# Nanobody substitutions against a Micrococcales cupin domain protein

The target was a cupin domain-containing protein from Micrococcales, and the sequence used may represent a single domain of it.

Target sequence: MLQATTIILEHTSIPPEQVVEGSPTTGLAVLVEGTPEIGVWEHTPGVSTDIEVDELHVVLAGDATLEIEGHETLYLVPGAIVRLTTGMRTTWTVRETLRKLYVA

Starting nanobody: QVQLVESGGGVVQPGRSLRLSCAASGFLSVKSVMGWYRQAPGKQRELVASIYRSVDDTNYADSVKGRFTISRDNSKNTMYLQMNSLKPEDTAVYYCATWLSGHSSDGEYSHWGQGTQVTVSS

Predicted complex (target, then binder):
């Protein structure tokens, strides 16, 4: 049995070219290897960009805004379920450390 | 455990080409980025080129743009660096690396090969 809400994630800095504001860090743990991959990801307060892969995720904790080029802005709070598709260009504005469980 | 094995290095004259290969074994996250770093004697290691595992998005150092092309073959879990119009300044040990998108290349899910020497000289 794994506890997605409490597992400790080792954080690193985000590459400077992906940071828009602040000094956020990210952590990730892969819980299930394979197809699908299941993991936990988190992002501390700050603003960053990314290029996404196919995934479904549920927000476990935090408060953030997710902007996706060509799509309506999403507001992420615990319980939010989001589908991302490969190639989406995103901006994550995190106000309280955001933690998500993803299936990809 | 992920292992990365580079091949394709060698000694060539200026203006010639080489193709580096990096074969990966073990589990790589769908969120991984793959890339090539190089380190010349007495210099800092630098990123040369990178490509996402799951998306055809690439980045290149300014010094190699237009001359080097990174690619991957996910069916063989292999990444390539085509190096054209080689210059003496490209002489270095080239390292294959993988890391997580949005993370530094020295984090928990980062992996490095042992390196392959590329020497460009008359």
């Amino acid at each position: 049995m794994l506890q997605a809400t409490t597992i400790i994630l080792e954080h690193t800095s985000i590459p400077p070219e992906q940071v828009v504001e602040g000094s956020p860090t990210t952590g990730l743990a892969v819980l299930v290897e394979g197809t699908p991959e299941i993991g936990v990801w988190e992002h501390t307060p700050g603003v960053s960009t990314d290029i996404e892969v196919d995934e479904l995720h549920v927000v476990l904790a935090g408060d953030a805004t997710l902007e996706i080029e060509g799509h309506e802005t999403l507001y992420l709070v615990p319980g939010a379920i989001v589908r991302l598709t490969t190639g989406m260009r995103t901006t994550w504005t995190v106000r309280e450390t955001l933690r998500k469980l993803y299936v990809a | 455990q992920v292992q990365l094995v580079e091949s394709g290095g060698g000694v060539v004259q200026p203006g010639r080409s080489l193709r580096l290969s990096c074969a990966a074994s073990g589990f790589l996250s769908v969120k991984s980025v793959m890339g090539w770093y190089r380190q010349a004697p007495g210099k800092q290691r630098e990123l040369v080129a990178s490509i996402y595992r799951s998306v055809d998005d690439t980045n290149y150092a300014d010094s190699v743009k237009g001359r080097f092309t990174i690619s991957r073959d996910n069916s063989k879990n292999t990444m390539y660096l085509q190096m054209n119009s080689l210059k003496p300044e490209d002489t270095a040990v080239y390292y294959c690396a993988t890391w997580l998108s949005g993370h530094s290349s020295d984090g928990e899910y980062s992996h490095w090969g042992q390196g392959t020497q590329v020497t460009v000289s008359s």

The site consisted mostly of strands and their neighbouring loops. It included the target's stretch from T26 to V30, the aromatic W41 and Y102, the aliphatic I51 and V53, and the acidic E37, D50 and E55, along with a loop around T12. Residues are numbered sequentially along each chain, without an antibody numbering scheme.

All structures and changes in binding came from computation, and none was measured. A script chose the substitutions and made each variant from the baseline, meaning the best design up to that point.

Variant 1. Changing F to E at position 27 and Y to F at position 109 sharply decreased predicted affinity. In the starting design, binder F27 in CDR1 rested against target V30, E33 and E37. Binder Y109 in CDR3 lay along target L28, A29 and V30 and hydrogen-bonded to the backbone of that valine. The variant could not be placed reliably on the target. A new carboxylate beside acidic residues and a missing tyrosine hydroxyl were both plausible causes.

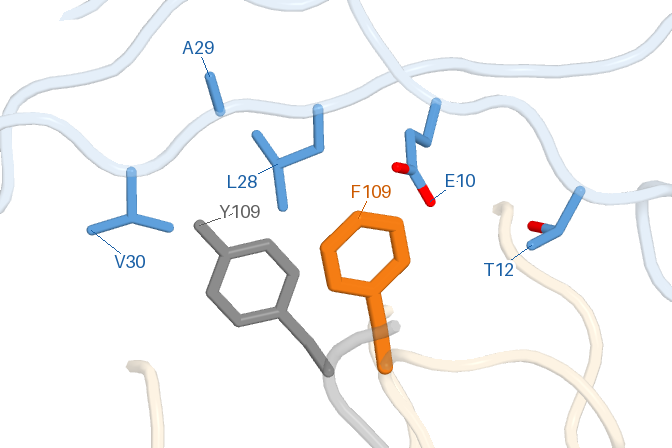
Y to F at position 109 near target L28, A29 and V30, with the old side chain gray, the new one orange and target residues blue. The close-ups each come from a single predicted structure, whose polar contacts are dashed; the text follows the consensus of the predictions, so the two can differ.

Variant 2. With V to L at position 30 and Y to N at position 52, the modelled interface deteriorated badly. Binder V30 had hydrogen-bonded through its backbone to target E37, while binder Y52 in CDR2 had leaned on target I51. No trustworthy bound arrangement emerged, leaving it unclear whether the longer leucine or the loss of the aromatic ring was responsible. The starting design remained the baseline.

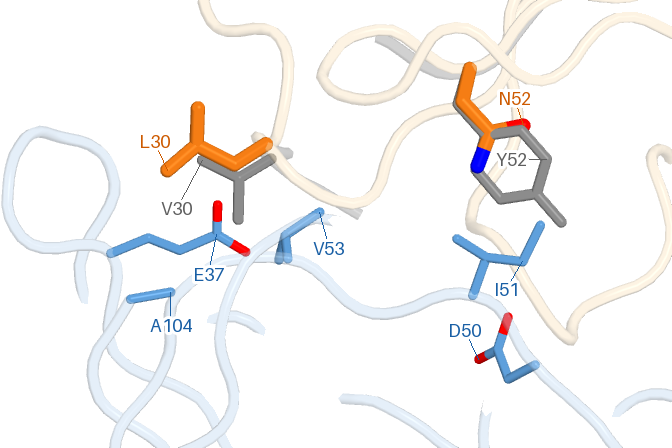
V to L at position 30 and Y to N at position 52, with target E37, D50, I51 and V53.

Variant 3. Substituting D to Y at position 57 increased predicted affinity, and the variant became the baseline. The CDR2 aspartate had touched target I51 and formed a salt bridge with target R89. Tyrosine gave up the bridge and kept the I51 contact. An aromatic ring probably suited this hydrophobic neighbour better, and a surface salt bridge can be worth little once the cost of shedding water is paid.

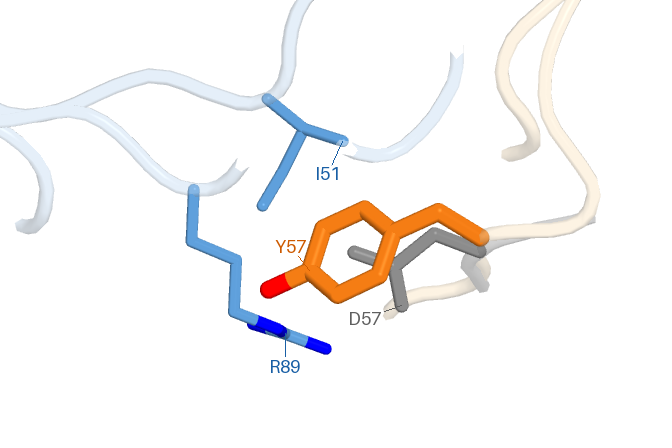
D to Y at position 57 beside target I51 and R89.

Variant 4. G to S at position 107 was expected to hurt binding and was dropped. The CDR3 glycine had only grazed target T12, and serine found no lasting partner. Elsewhere, binder H103 lost its packing against target G27 and L28, as did binder Y109 against target V30. Glycine may have allowed a loop shape that seated these neighbours well.

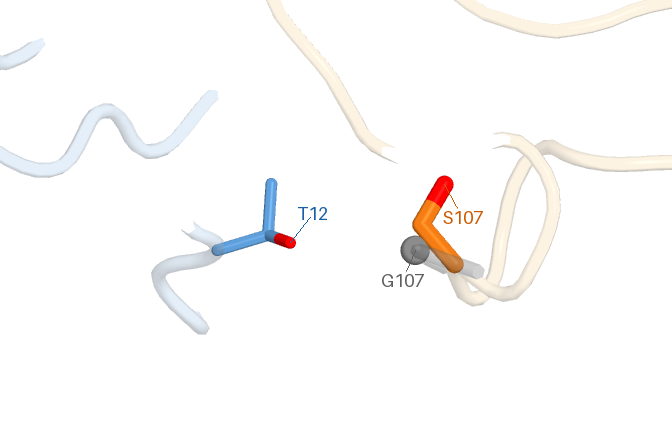
G to S at position 107 near target T12.

Variant 5. G to N at position 102 left predicted affinity essentially unchanged, so the baseline kept glycine. Asparagine preserved the hydrogen bond from this CDR3 backbone to target T26, added one to the backbone of target T49 and lay against target D50. The cost of desolvating its amide may have cancelled those additions.

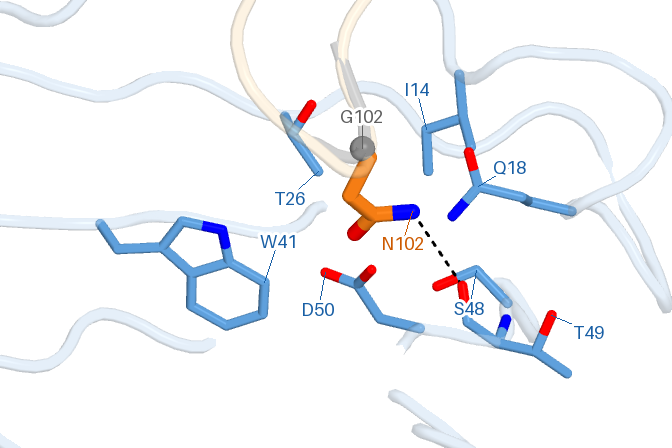
G to N at position 102 among target T26, W41, T49 and D50.

Variant 6. Combining F to R at position 27 with Y to V at position 52 caused a large decrease in predicted affinity. In the baseline, binder F27 covered target V30, E33 and E37, whereas binder Y52 only brushed target Q18, D50 and I51. The variant gave no dependable complex to inspect. Loss of the F27 ring was a suspect, as in variant 1, but neither variant changed it alone.

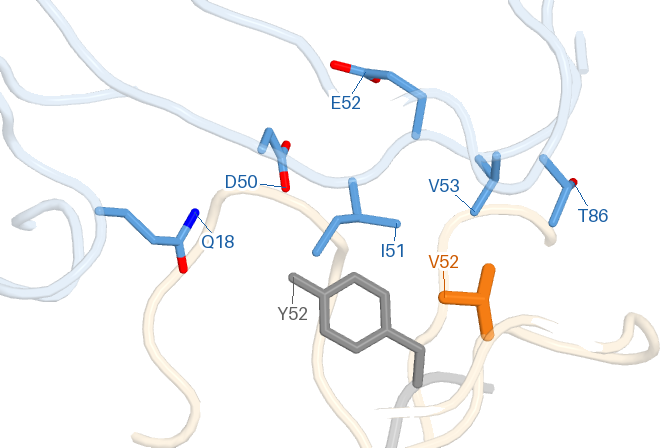
Y to V at position 52 with target Q18, D50 and I51.

Variant 7. The modelled interface deteriorated severely after K to N at position 31 and S to N at position 54. Binder K31 in CDR1 had lain against target L28 and Y102 and formed a salt bridge with target E55, despite the nearby positive charge of target K100. Binder S54 had contacted target V53. The variant's placement was too uncertain to assign contacts, although a short, neutral asparagine could not have reproduced the salt bridge.

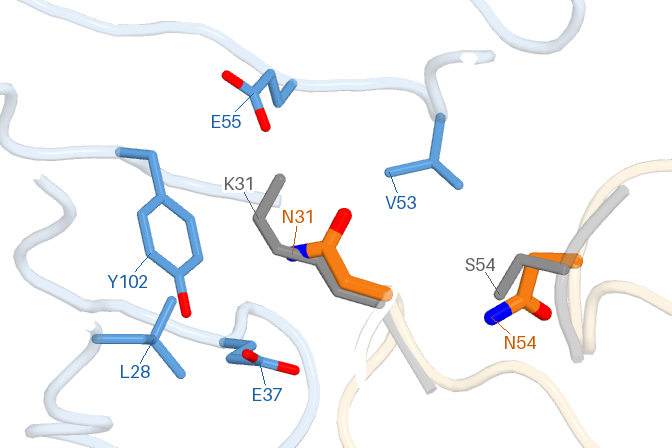
K to N at position 31 and S to N at position 54, with target L28, V53, E55 and Y102.

Variant 8. S to L at position 54 was expected to help, and it was carried forward. Serine had sat against target V53, while leucine made only glancing contact with target V53 and T86. Binder V30 also gained packing against target E37. The local contacts did not explain the gain, which may have come from a small shift in how the nanobody sat.

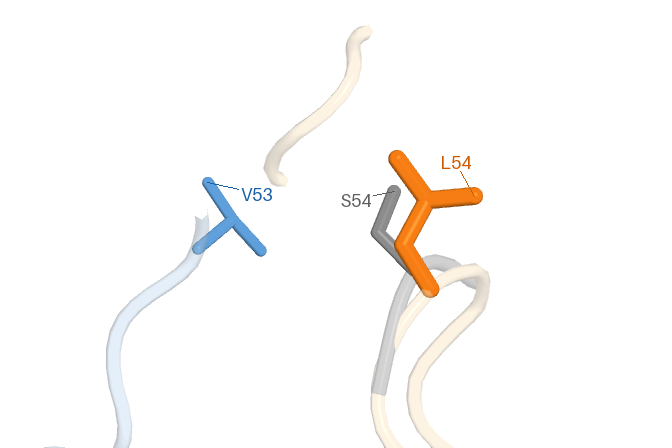
S to L at position 54 next to target V53.

Variant 9. Pairing Y to I at position 57 with G to Q at position 102 decreased predicted affinity. Isoleucine still met target I51, as tyrosine had. Glutamine retained the backbone bond to target T26, pressed against target I14, T26 and D50, and hydrogen-bonded to target S48 and the T49 backbone. Binder V55 gained contact with target I51, but binder Y52 lost a hydrogen bond it had made to target D50 in the baseline. Either crowding at 102 or removal of the ring at 57 could have outweighed the new contacts.

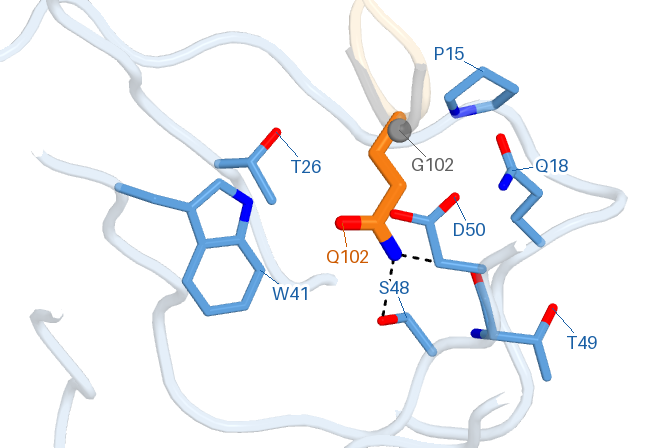
G to Q at position 102 among target T26, S48, T49 and D50.

Variant 10. K to Y at position 31, together with G to S at position 107, was expected to hurt binding greatly. Tyrosine kept the lysine's contacts with target L28 and Y102 and reached target V53, but a hydrogen bond replaced the salt bridge to target E55. Serine settled against target T12, which glycine had only skimmed. The lost charge was a likely contributor, though the serine had already been unfavourable on its own.

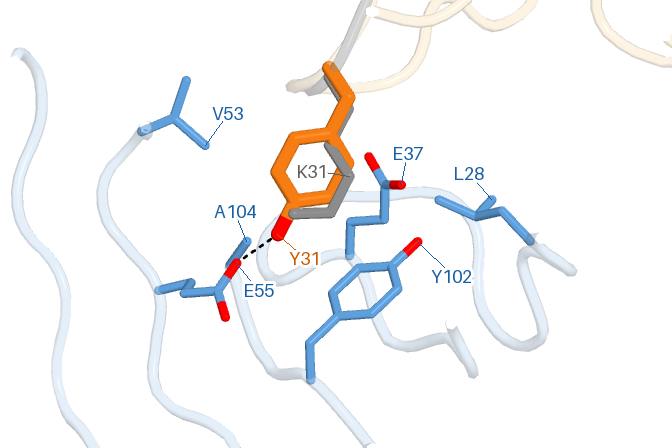
K to Y at position 31 with target L28, V53, E55 and Y102.

Variant 11. Predicted affinity decreased steeply with K to A at position 31 alone. Alanine held no consistent contact with the target, giving up the bridge to E55 and the packing against L28 and Y102. A new contact between binder V30 and target A104 did not compensate. This variant isolated the lysine side chain as a major contributor to the modelled interface.

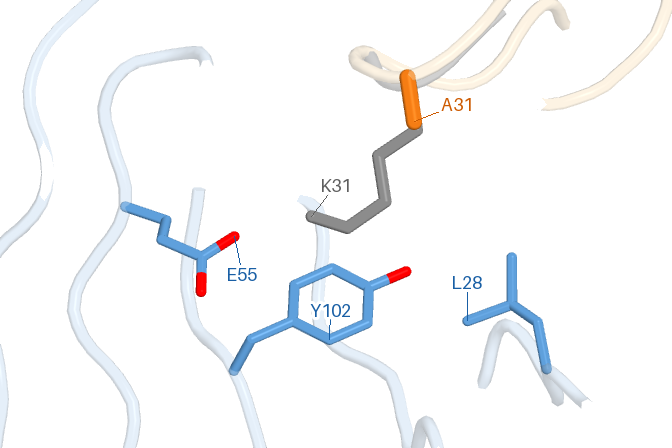
K to A at position 31 with target L28, E55 and Y102.

Variant 12. S to W at position 104 and Y to I at position 109 made the modelled interface deteriorate greatly. The backbone of binder S104 had hydrogen-bonded to target T12 and S13, and tryptophan instead rested on target S13, P15 and P16. Isoleucine lost the tyrosine's hold on target L28, A29 and V30. Hydrogen bonds from binder S101 to target D50 and from binder G102 to target T26 also disappeared, while CDR2 contacts rearranged. The pattern suggested that CDR3 had been unseated, though either substitution could have caused it.

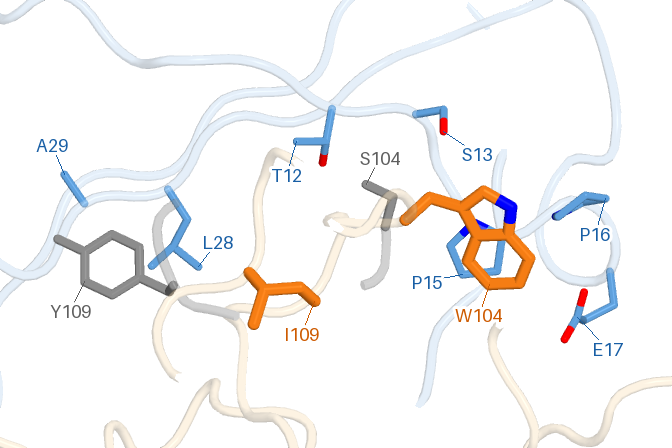
S to W at position 104 and Y to I at position 109, with target T12, S13, P15, P16, L28 and A29.

Variant 13. V to Q at position 30 decreased predicted affinity, and valine stayed. The binder's backbone bond to target E37 survived, but its packing against that residue was lost, and glutamine hydrogen-bonded to the backbone of target A104. Binder V55 and S104 gained packing against target I51 and T12, respectively. A compact side chain seemed to fit better here, a reading also compatible with the leucine in variant 2.

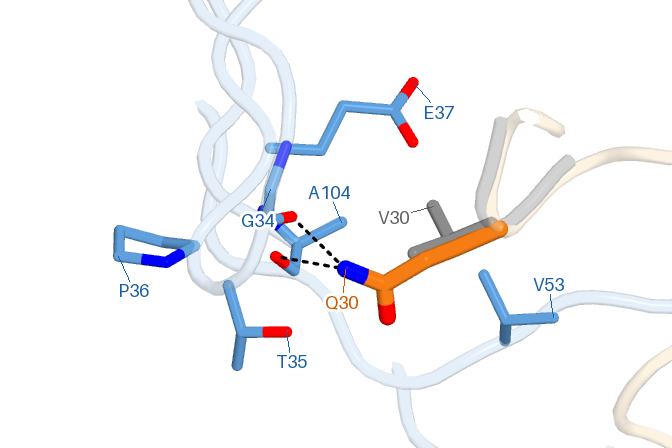
V to Q at position 30 near target E37, V53 and A104.

Variant 14. The modelled interface improved with Y to R at position 52 and H to F at position 103, and both entered the baseline. Binder Y52 had hydrogen-bonded to target D50 and leaned on target I51. Arginine formed a salt bridge with that aspartate and a hydrogen bond to the I51 backbone. Phenylalanine gave up the histidine's hydrogen bond to target T26, kept its packing along target T26, G27 and L28, and reached target W41. Binder V30 also gained contact with target A104, and the binder G102 backbone bonded to target Q18. Charge pairing and wider hydrophobic contact were both plausible benefits, but their shares could not be separated.

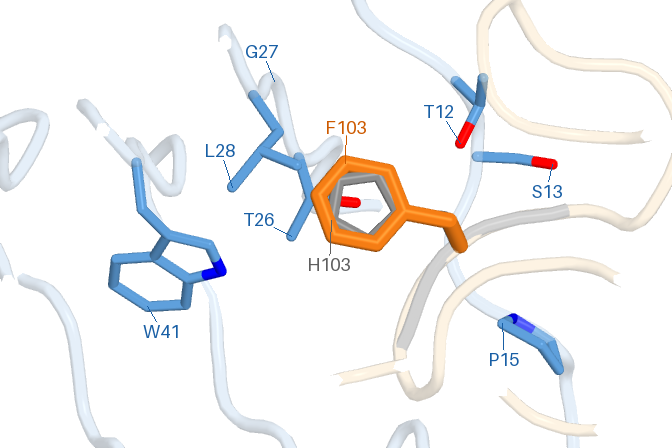
H to F at position 103 with target T26, G27, L28 and W41.

Variant 15. G to F at position 102 was expected to hurt binding severely. The ring lay against target I14, T26, W41, S48 and D50. Glycine's backbone bond to target T26 persisted, while that to target Q18 did not. Binder F103 lost contact with target W41, and binder S104 lost its backbone bond to target T12. The bulky group probably won its space at the expense of neighbouring CDR3 residues.

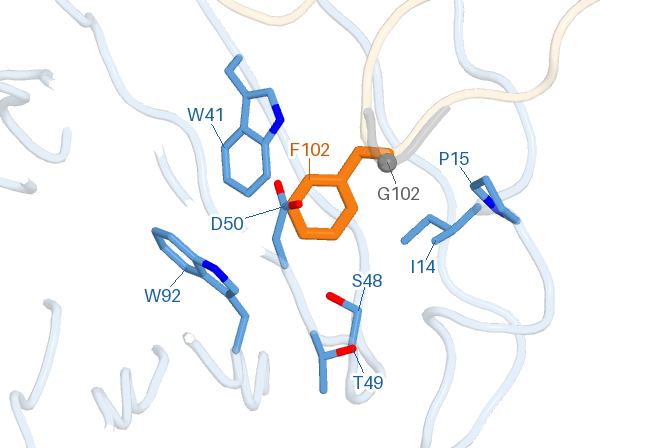
G to F at position 102 among target I14, W41, S48 and D50.

Variant 16. With K to R at position 31, predicted affinity held about steady, and lysine was retained. Arginine maintained the salt bridge to target E55 and the contact with target Y102, exchanged target L28 for W41, and remained close to target K100. Either long, positively charged side chain appeared able to fill this role.

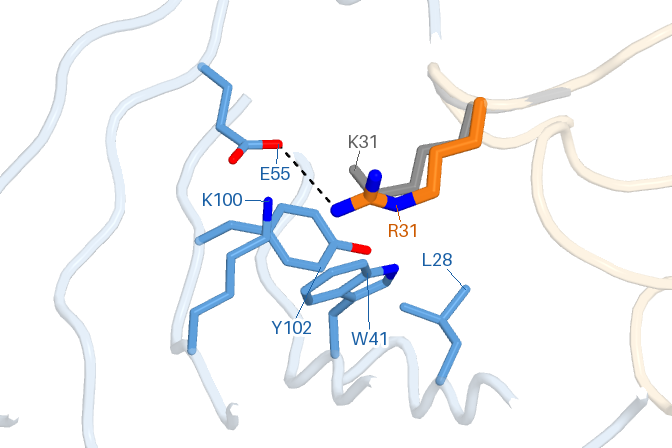
K to R at position 31 with target L28, W41, E55, K100 and Y102.

Variant 17. K to H at position 31 brought a large decrease in predicted affinity. Histidine still touched target L28 and Y102 but offered target E55 a hydrogen bond in place of the salt bridge. Binder F103 gained contact with target T12, while binder S101 lost its bond to target D50 and binder G102 lost its bonds to target Q18 and T26. Histidine is shorter than lysine and mostly uncharged at neutral pH, which supported the inference that this position needed charge and reach as well as packing.

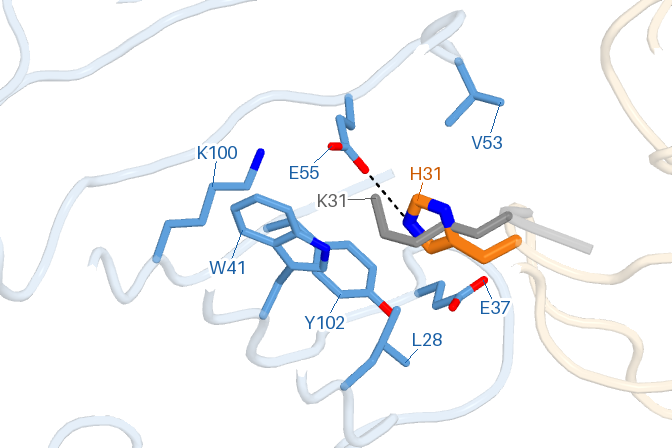
K to H at position 31 with target L28, E55, K100 and Y102.

The best design overall was variant 14, whose predicted binding was far better than that of the start and whose interface was modelled with confidence. It carried Y to R at position 52, S to L at position 54, D to Y at position 57 and H to F at position 103.

Final nanobody: QVQLVESGGGVVQPGRSLRLSCAASGFLSVKSVMGWYRQAPGKQRELVASIRRLVDYTNYADSVKGRFTISRDNSKNTMYLQMNSLKPEDTAVYYCATWLSGFSSDGEYSHWGQGTQVTVSS

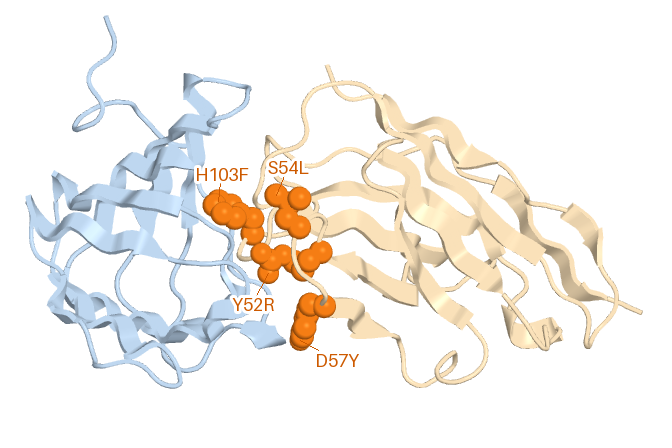
The whole final complex, with the target pale blue, the binder pale orange and the side chains that differ from the start as orange spheres.

The predictions favoured a binder that met this target's acidic residues with long, positive side chains. The clearest case was binder position 31, where lysine or arginine paired with target E55 and every variant with a neutral replacement fared far worse. Binder R52 opposite target D50 followed the same pattern, although it arrived together with F103.

Aromatic binder residues covered the hydrophobic parts of the site in the favoured model: Y57 on target I51, F103 on target L28 and W41, and F27 and Y109 around target V30. Of these, only Y57 was tested alone. The predictions also preferred leucine to serine at binder position 54, valine to glutamine at 30, and glycine to serine at 107.

The changes to avoid, according to the predictions, were removing the charge at binder position 31 and disturbing the CDR3 hydrogen bonds made by S101, G102 and S104. Binder position 102 accepted glycine or asparagine, whereas variants with larger residues there made more local contacts and still had lower predicted affinity.